Side-chain substitutions in a minibinder directed at the ATP synthase epsilon chain

The target was the ATP synthase epsilon chain from Rhodospirillales: MSDLSLIITTPTSVAAQLTGLRHLRAEDASGAFGIWPGHADLLTALAISVISWRGADGREGHCAVRGGVLTIRDGARIAVATREAVPGDDLRALEHDVLARFRRNVEEEGEARSGARRMHLAAIRHILAYLRPDRRRSENPGGPFAPTPDGGEDAP

The starting design was an 87-residue minibinder: DEYKEYVYLYLLDMVEILVENFIGLYKEEEKTIYDKTIPDNGITQEDYEEFEERIEEYIEENYGEFVTVTVRLNAKENRIYLEIIRN

Structure prediction before any mutation:
């Protein structure tokens, strides 16, 4: 019987990467659901919610996510891609403080700002890709997104 | 039809999150086939083909410097094919 594995990622980080899990709880538009080993392959969009898990030794963990896509493969491999993730030990704090902040952020962004945020995110990703060890370009990669530290753009 | 637009926006948001993570984590290629779980009452294969084009155009406009995305939606098989390739 394979235990579950979990990776939670954002565009800038790996927020959690775990093995040996017996159970994971997540929430999508239909509500909260549980995943045990042997679960069917799945793709679903997550709500603004807290993901919780339990290891074989009874240890528990939690991570708030600002939406996301959860996938299950091979009955045990769980991947979550999200825009923002906050792991923590205090479920109440995550639910009351962090999720409230996430909901305010979504409400404030509005549809009209999506393009500017995406360009800013792409520029940050371009810079980070330039700095990774597997870079294959010369030192001057060029383009409109050359490294500019936080330069006063209207970004979240 | 508001329901069709809701389904389109739901699919677009999922693809966009995956694209953002793909770019930020410096991935080279992702090919995925999934059974989708969204309601699809009254959504035809022709509607899905329109969604494919709209999603691909949106991704090209906003992320085309970094990735090329292919989306195929199959109503009869209830499946999503997604391919993201770093340019």

The site lay on target strands and adjoining loops. From the binder's first helix, Tyr10, Met14, Ile17 and Leu18 covered a largely nonpolar patch that included target Leu43, Ala45, Val69 and Ala81. Binder Asp13, Glu16 and Glu20 formed salt bridges with target Arg83, while binder Asn21 and Leu25 met target Thr9. A binder strand set Thr32 and Tyr34 against target Arg73.

All structures and effects on binding described here were computed rather than measured. Each mutant was built on the best design so far and compared with it, and its mutations were kept only if predicted binding improved.

Mutating binder Ile17 to Arg made predicted binding far weaker. Isoleucine had nestled among target Gly68, Val69, Ala81, Thr82 and Arg83, whereas the mutant could not be placed reliably on the target. A long, positive side chain was probably ill suited to a partly nonpolar site beside another arginine.

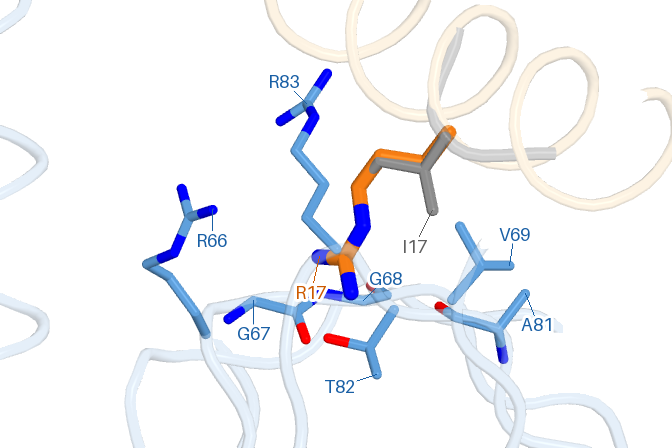
Binder Ile17 to Arg, overlaid on the earlier pose, with the old side chain in gray, the new one in orange and target residues, including Val69, Ala81 and Arg83, in blue. Throughout, dashed lines are the polar contacts of just the one model drawn; the text follows the consensus of the predictions, so the two can differ.

A binder combining Ile17 to Glu with Thr32 to Tyr was predicted to bind far worse. No dependable complex emerged. Glutamate might have complemented target Arg83, but it would also have had to shed water to occupy isoleucine's place against target Val69. Thr32 had hydrogen-bonded to target Arg73, so either mutation could have contributed.

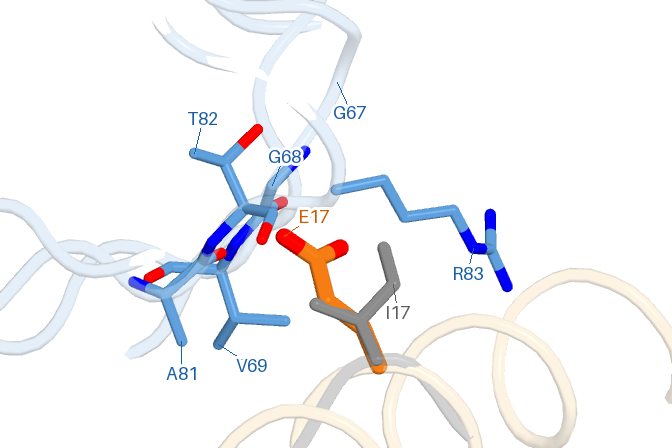
Binder Ile17 to Glu, superimposed on the earlier pose near target Val69, Ala81 and Arg83.

Together, binder Tyr6 to Glu and Leu25 to Val were predicted to be beneficial. Position 6 had no lasting contact in either form. Leu25 had rested on target Thr9, and in a shifted pose the shorter valine also reached Pro11, Thr12 and Ser13. Binder Glu20 gained packing against target Pro11, as did binder Asn21 and Tyr26 against target Thr9. The smaller side chain may have let the helix settle closer, although neither mutation was tested alone. Both were carried forward.

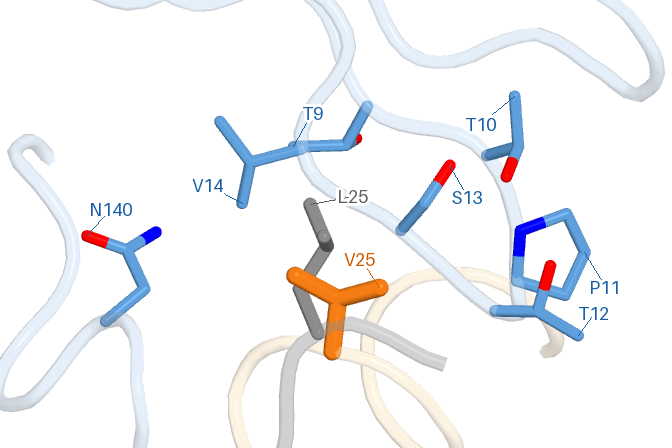
Binder Leu25 to Val beside target Thr9, Pro11, Thr12 and Ser13.

Changing binder Asn41 to Leu left predicted binding about the same. This loop position went from having no regular partner to grazing target Ile127. As the pose moved, binder Lys36 gained a hydrogen bond to the backbone of target Ile72, but binder Ile23, Lys27 and Asn62 lost their respective contacts with target Leu128, Leu131 and Arg125. Gains and losses may have cancelled, and Asn41 was retained.

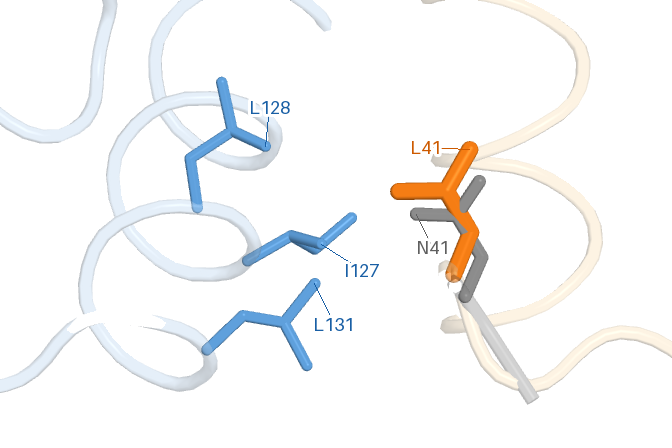
Binder Asn41 to Leu near target Ile127, Leu128 and Leu131, with the old binder overlaid on the new pose.

With binder Asn21 to Thr and Tyr26 to Val, predicted binding was far weaker. Asn21 had hydrogen-bonded to target Thr9 and to the backbone of Thr10 and Thr82, while Tyr26 had leaned on target Thr9. The mutant had no trustworthy pose. Threonine probably lacked the reach to reproduce the bonds of the asparagine amide, though the loss of the tyrosine ring could also have mattered.

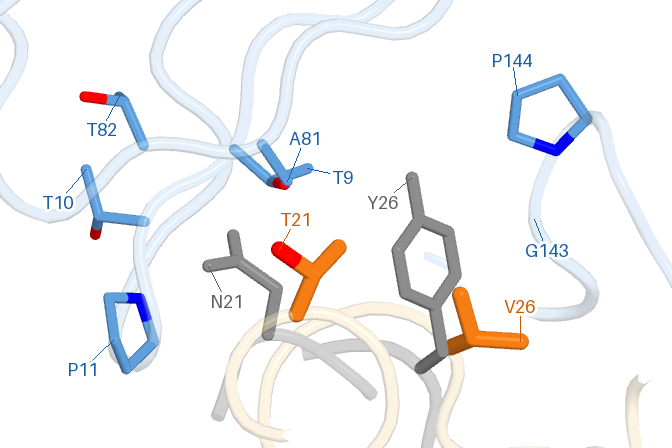
Binder Asn21 to Thr and Tyr26 to Val, placed on the earlier pose near target Thr9, Thr10 and Thr82.

The pairing of binder Glu20 to Gln with Tyr26 to Leu was predicted to be deleterious. Glutamine still lay against target Pro11 but, being uncharged, gave up the salt bridge to Arg83. Leucine did not maintain the tyrosine's contact with target Thr9. In the altered pose, binder Lys27 left target Leu131, and a new backbone hydrogen bond between binder Val25 and target Pro11 apparently did not compensate.

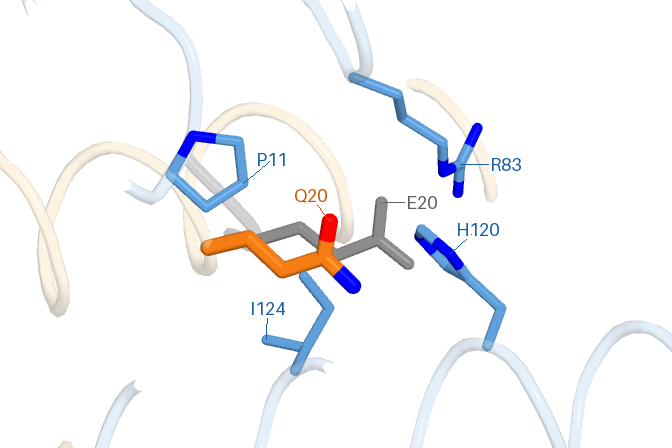
Binder Glu20 to Gln with target Pro11, Arg83, His120 and Ile124.

The mutant carrying binder Glu29 to Arg and Tyr34 to Phe was predicted to bind worse. The contacts did not explain this. Arg29 engaged target Pro147, which glutamate had only brushed, and hydrogen-bonded to the backbone of target Phe145. Phe34 preserved the packing against target Leu43 and Thr71 and added Asp154. A more extensive modelled interface was therefore not necessarily a better one.

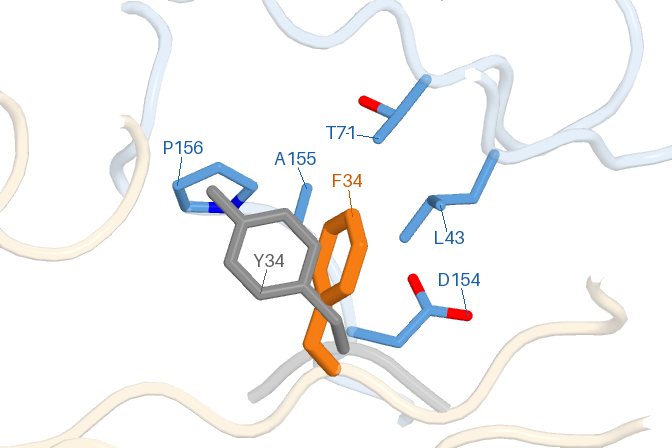
Binder Tyr34 to Phe with target Leu43, Thr71 and Asp154.

Binder Met14 to Gln, made alongside Asp35 to Glu, greatly weakened predicted binding. Methionine had lain across target Leu43, Ala45 and Val69, whereas Asp35 had no persistent contact. The mutant's placement was uncertain, but the likelier cause was the arrival of a polar amide on a surface suited to a flexible, hydrophobic side chain.

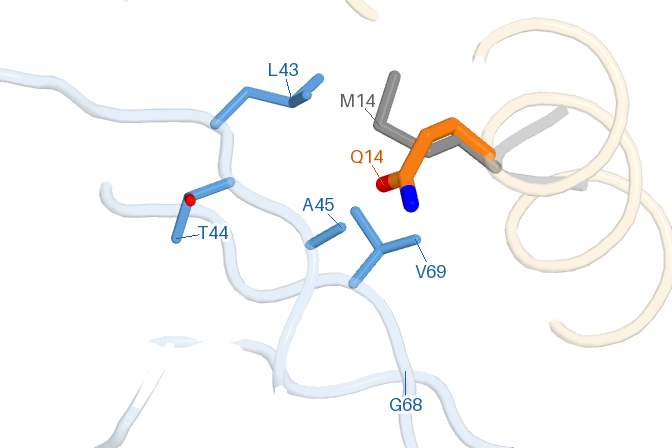
Binder Met14 to Gln, overlaid on the earlier pose against target Leu43, Ala45 and Val69.

Binder Phe66 to Tyr was predicted to be neutral and was not kept. Although the pose shifted, either ring on the binder's second helix lay against target Arg125 and Leu128. The added hydroxyl seemed to be tolerated without finding a useful partner.

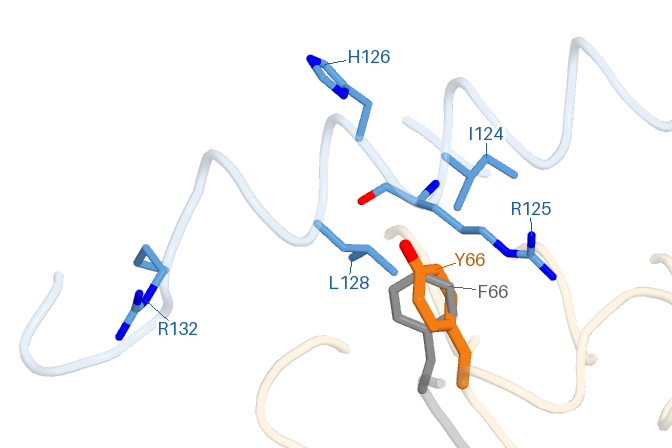
Binder Phe66 to Tyr beside target Arg125 and Leu128.

When binder Lys27 to Pro was combined with Phe66 to Val, predicted binding was weaker. Proline lost the lysine's contact with target Leu131, and valine left target Arg125 and only skimmed Leu128. The binder also moved, separating its Tyr26 from target Thr9 and its Asn62 from target Arg125. Proline may have constrained the loop after the first helix, but its effect could not be separated from that of removing the ring.

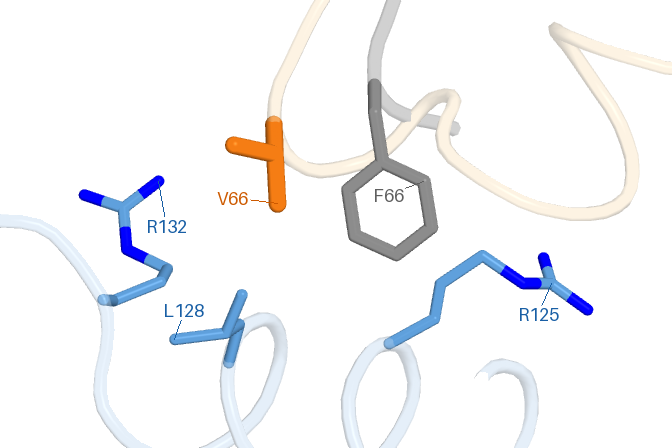
Binder Phe66 to Val with target Arg125, Leu128 and Arg132.

A binder with Glu28 to Lys and Phe66 to Ile was predicted to bind about as well as the best design so far, and was set aside. Glu28 had made only glancing contact with target Arg137, and neither new side chain engaged the target consistently. Binder Ile23, Lys27 and Asn62 also lost their hold on the target helix. Unless the charge reversal masked a cost, the ring at position 66 was dispensable, which cast more suspicion on proline in the preceding mutant.

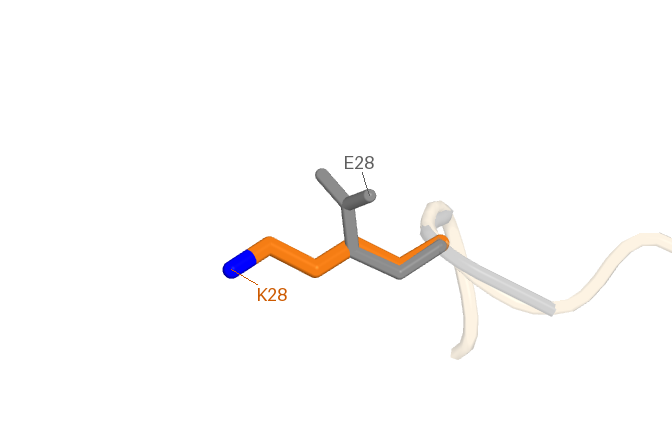
Binder Glu28 to Lys, with the old binder overlaid on the new pose and no target residue near enough to draw.

Predicted binding was essentially unchanged by binder Arg72 to Lys, which was not adopted. The pose shifted, but this strand position had no stable target contact before or after, and the exchange conserved its positive charge.

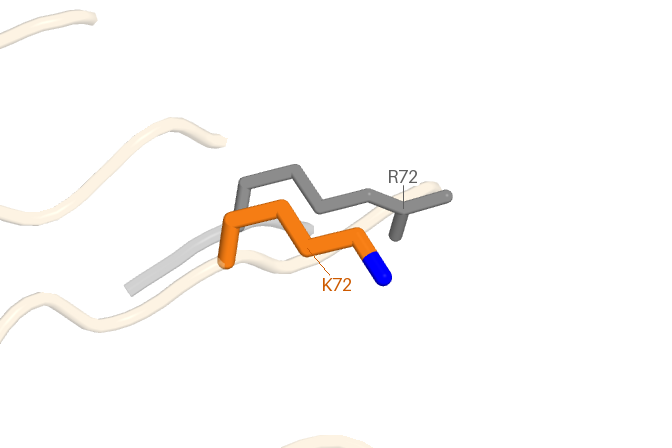
Binder Arg72 to Lys, with no target residue close enough to show.

Introducing binder Glu16 to Tyr and Asn21 to Tyr was predicted to be strongly deleterious. Glu16 had formed salt bridges with target Arg83 and Arg117, and Asn21 had hydrogen-bonded to target Thr9, Thr10 and Thr82. No convincing arrangement of the mutant complex was found. Lost charge at position 16 and crowding at position 21 were both plausible causes.

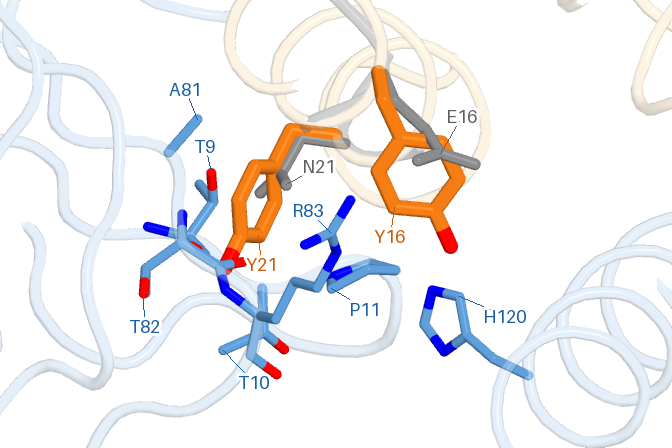
Binder Asn21 to Tyr and Glu16 to Tyr, superimposed on the earlier pose near target Thr9, Thr10, Thr82 and Arg83.

After binder Tyr34 to Arg, the design was predicted to bind worse. Tyrosine had spanned target Leu43 and Thr71, but arginine kept only Leu43, and binder Asn21 lost its packing against target Thr9. A flat ring probably covered these strands better than a flexible, charged chain. Whether the hydroxyl also helped remained open, because phenylalanine had been tried only with another mutation.

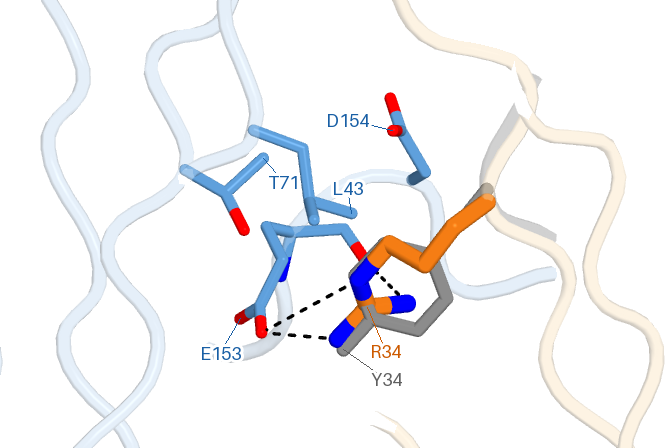
Binder Tyr34 to Arg with target Leu43, Thr71, Glu153 and Asp154.

The single binder mutation Lys27 to Met gave far weaker predicted binding. Methionine lay against target Leu128 instead of Leu131, and the pose changed. Binder Glu20 lost its packing against target Pro11, while binder Asn21 lost both its packing against target Thr9 and its hydrogen bond to the Thr10 backbone. Because neutral mutants had also lost the Leu131 contact, this disturbance of the first helix seemed the better explanation.

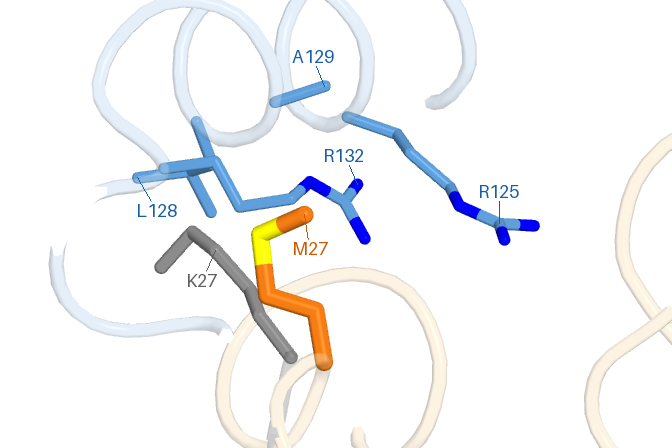
Binder Lys27 to Met near target Arg125, Leu128 and Arg132, with the old binder placed on the new pose.

Binder Glu65 to Trp together with Arg86 to Tyr was predicted to be highly deleterious. Glu65 had only brushed target Arg125 and Arg132, Arg86 had no regular partner, and neither aromatic replacement found one. The binder nevertheless shifted, so that its Asn21 and Tyr26 no longer packed against target Thr9 and Asn21 lost its bond to the target Thr10 backbone. The local contacts did not account for that movement.

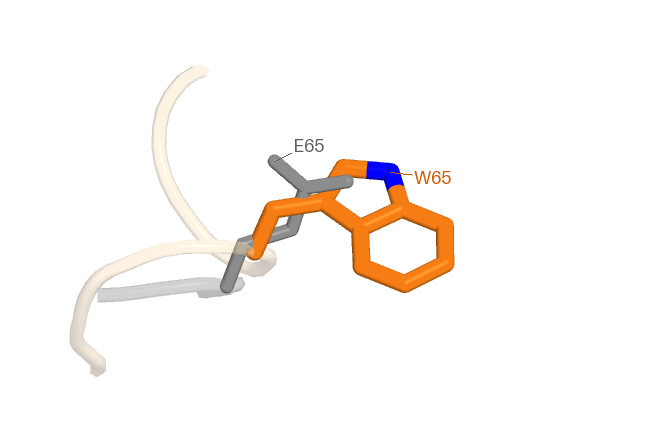
Binder Glu65 to Trp, with the old binder superimposed on the new pose and no target residue within drawing range.

With binder Ile17 to Trp, the mutant was predicted to bind far worse. It yielded no reliable pose in place of the fit against target Gly68, Val69 and Ala81 through Arg83. Tryptophan is hydrophobic but much bulkier than isoleucine. Taken with the arginine and glutamate mutants, this suggested that the site selected for size and shape as well as nonpolar character.

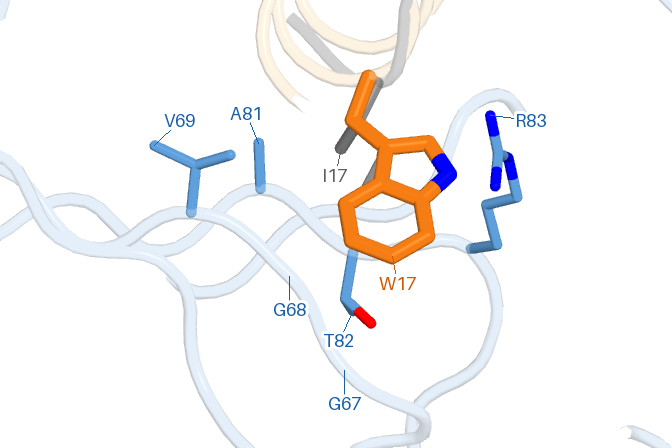
Binder Ile17 to Trp, overlaid on the earlier pose among target Gly68, Val69, Ala81 and Arg83.

Mutating binder Ile43 to Ala made predicted binding stronger, and the mutation was kept. Neither side chain at this loop position made a lasting contact with the target. Elsewhere, binder Met14 gained packing against target Thr44, binder Lys36 met target Asp41, and binder Val25 formed a backbone hydrogen bond with target Pro11. The effect was presumably indirect, perhaps because a smaller residue let the loop and the neighbouring strand settle differently.

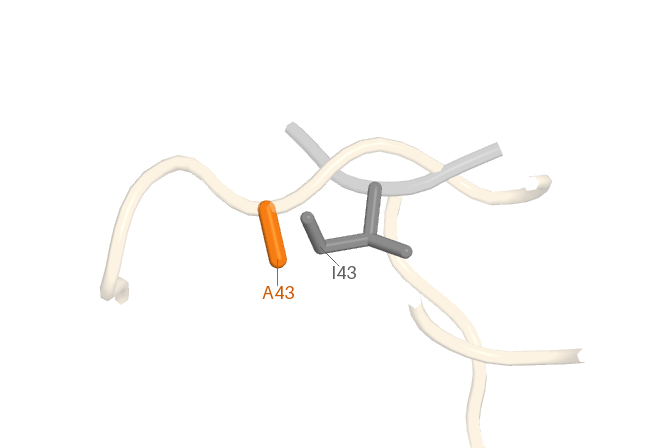
Binder Ile43 to Ala, with no target residue near enough to appear.

The best design overall carried Tyr6 to Glu, Leu25 to Val and Ile43 to Ala, and was predicted to bind far better than the starting design, with a confidently modelled interface. Its sequence was: DEYKEEVYLYLLDMVEILVENFIGVYKEEEKTIYDKTIPDNGATQEDYEEFEERIEEYIEENYGEFVTVTVRLNAKENRIYLEIIRN

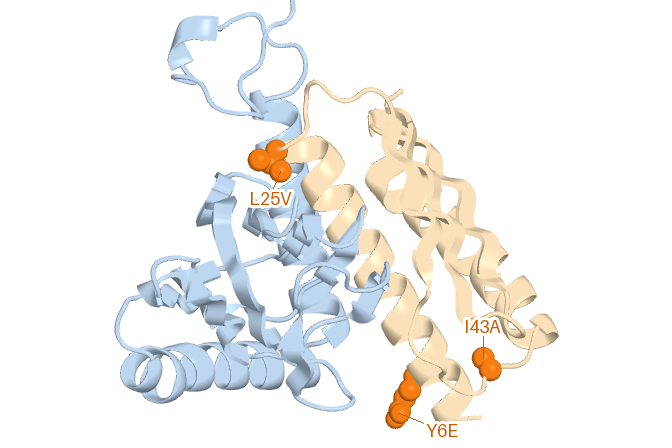
The whole final complex, with the target in pale blue, the binder in pale orange and the side chains that differ from the start as orange spheres.

Against this target, the predictions favored a binder helix with a hydrophobic centre and well-placed polar neighbours. Binder Met14 suited target Leu43, Ala45 and Val69, and the compact, branched Ile17 suited the space around target Gly68 and Ala81. Binder Asn21 supplied an amide for target Thr9 and the nearby backbone, while acidic residues at binder positions 13, 16 and 20 paired with target Arg83. The evidence for positions 14, 16, 20 and 21 came from double mutants, and that for position 13 from contacts alone. Around this centre, the preferred binder had tyrosine at 34, lysine at 27, alanine at 43, and valine at 25 in company with glutamate at 6. The predictions disfavored charge or bulk at binder position 17, and mutants that made position 14 polar, removed an acid facing target Arg83, or replaced or displaced binder Asn21. Contacts with the target helix around Leu128 appeared more expendable, provided that the binder's first helix stayed seated.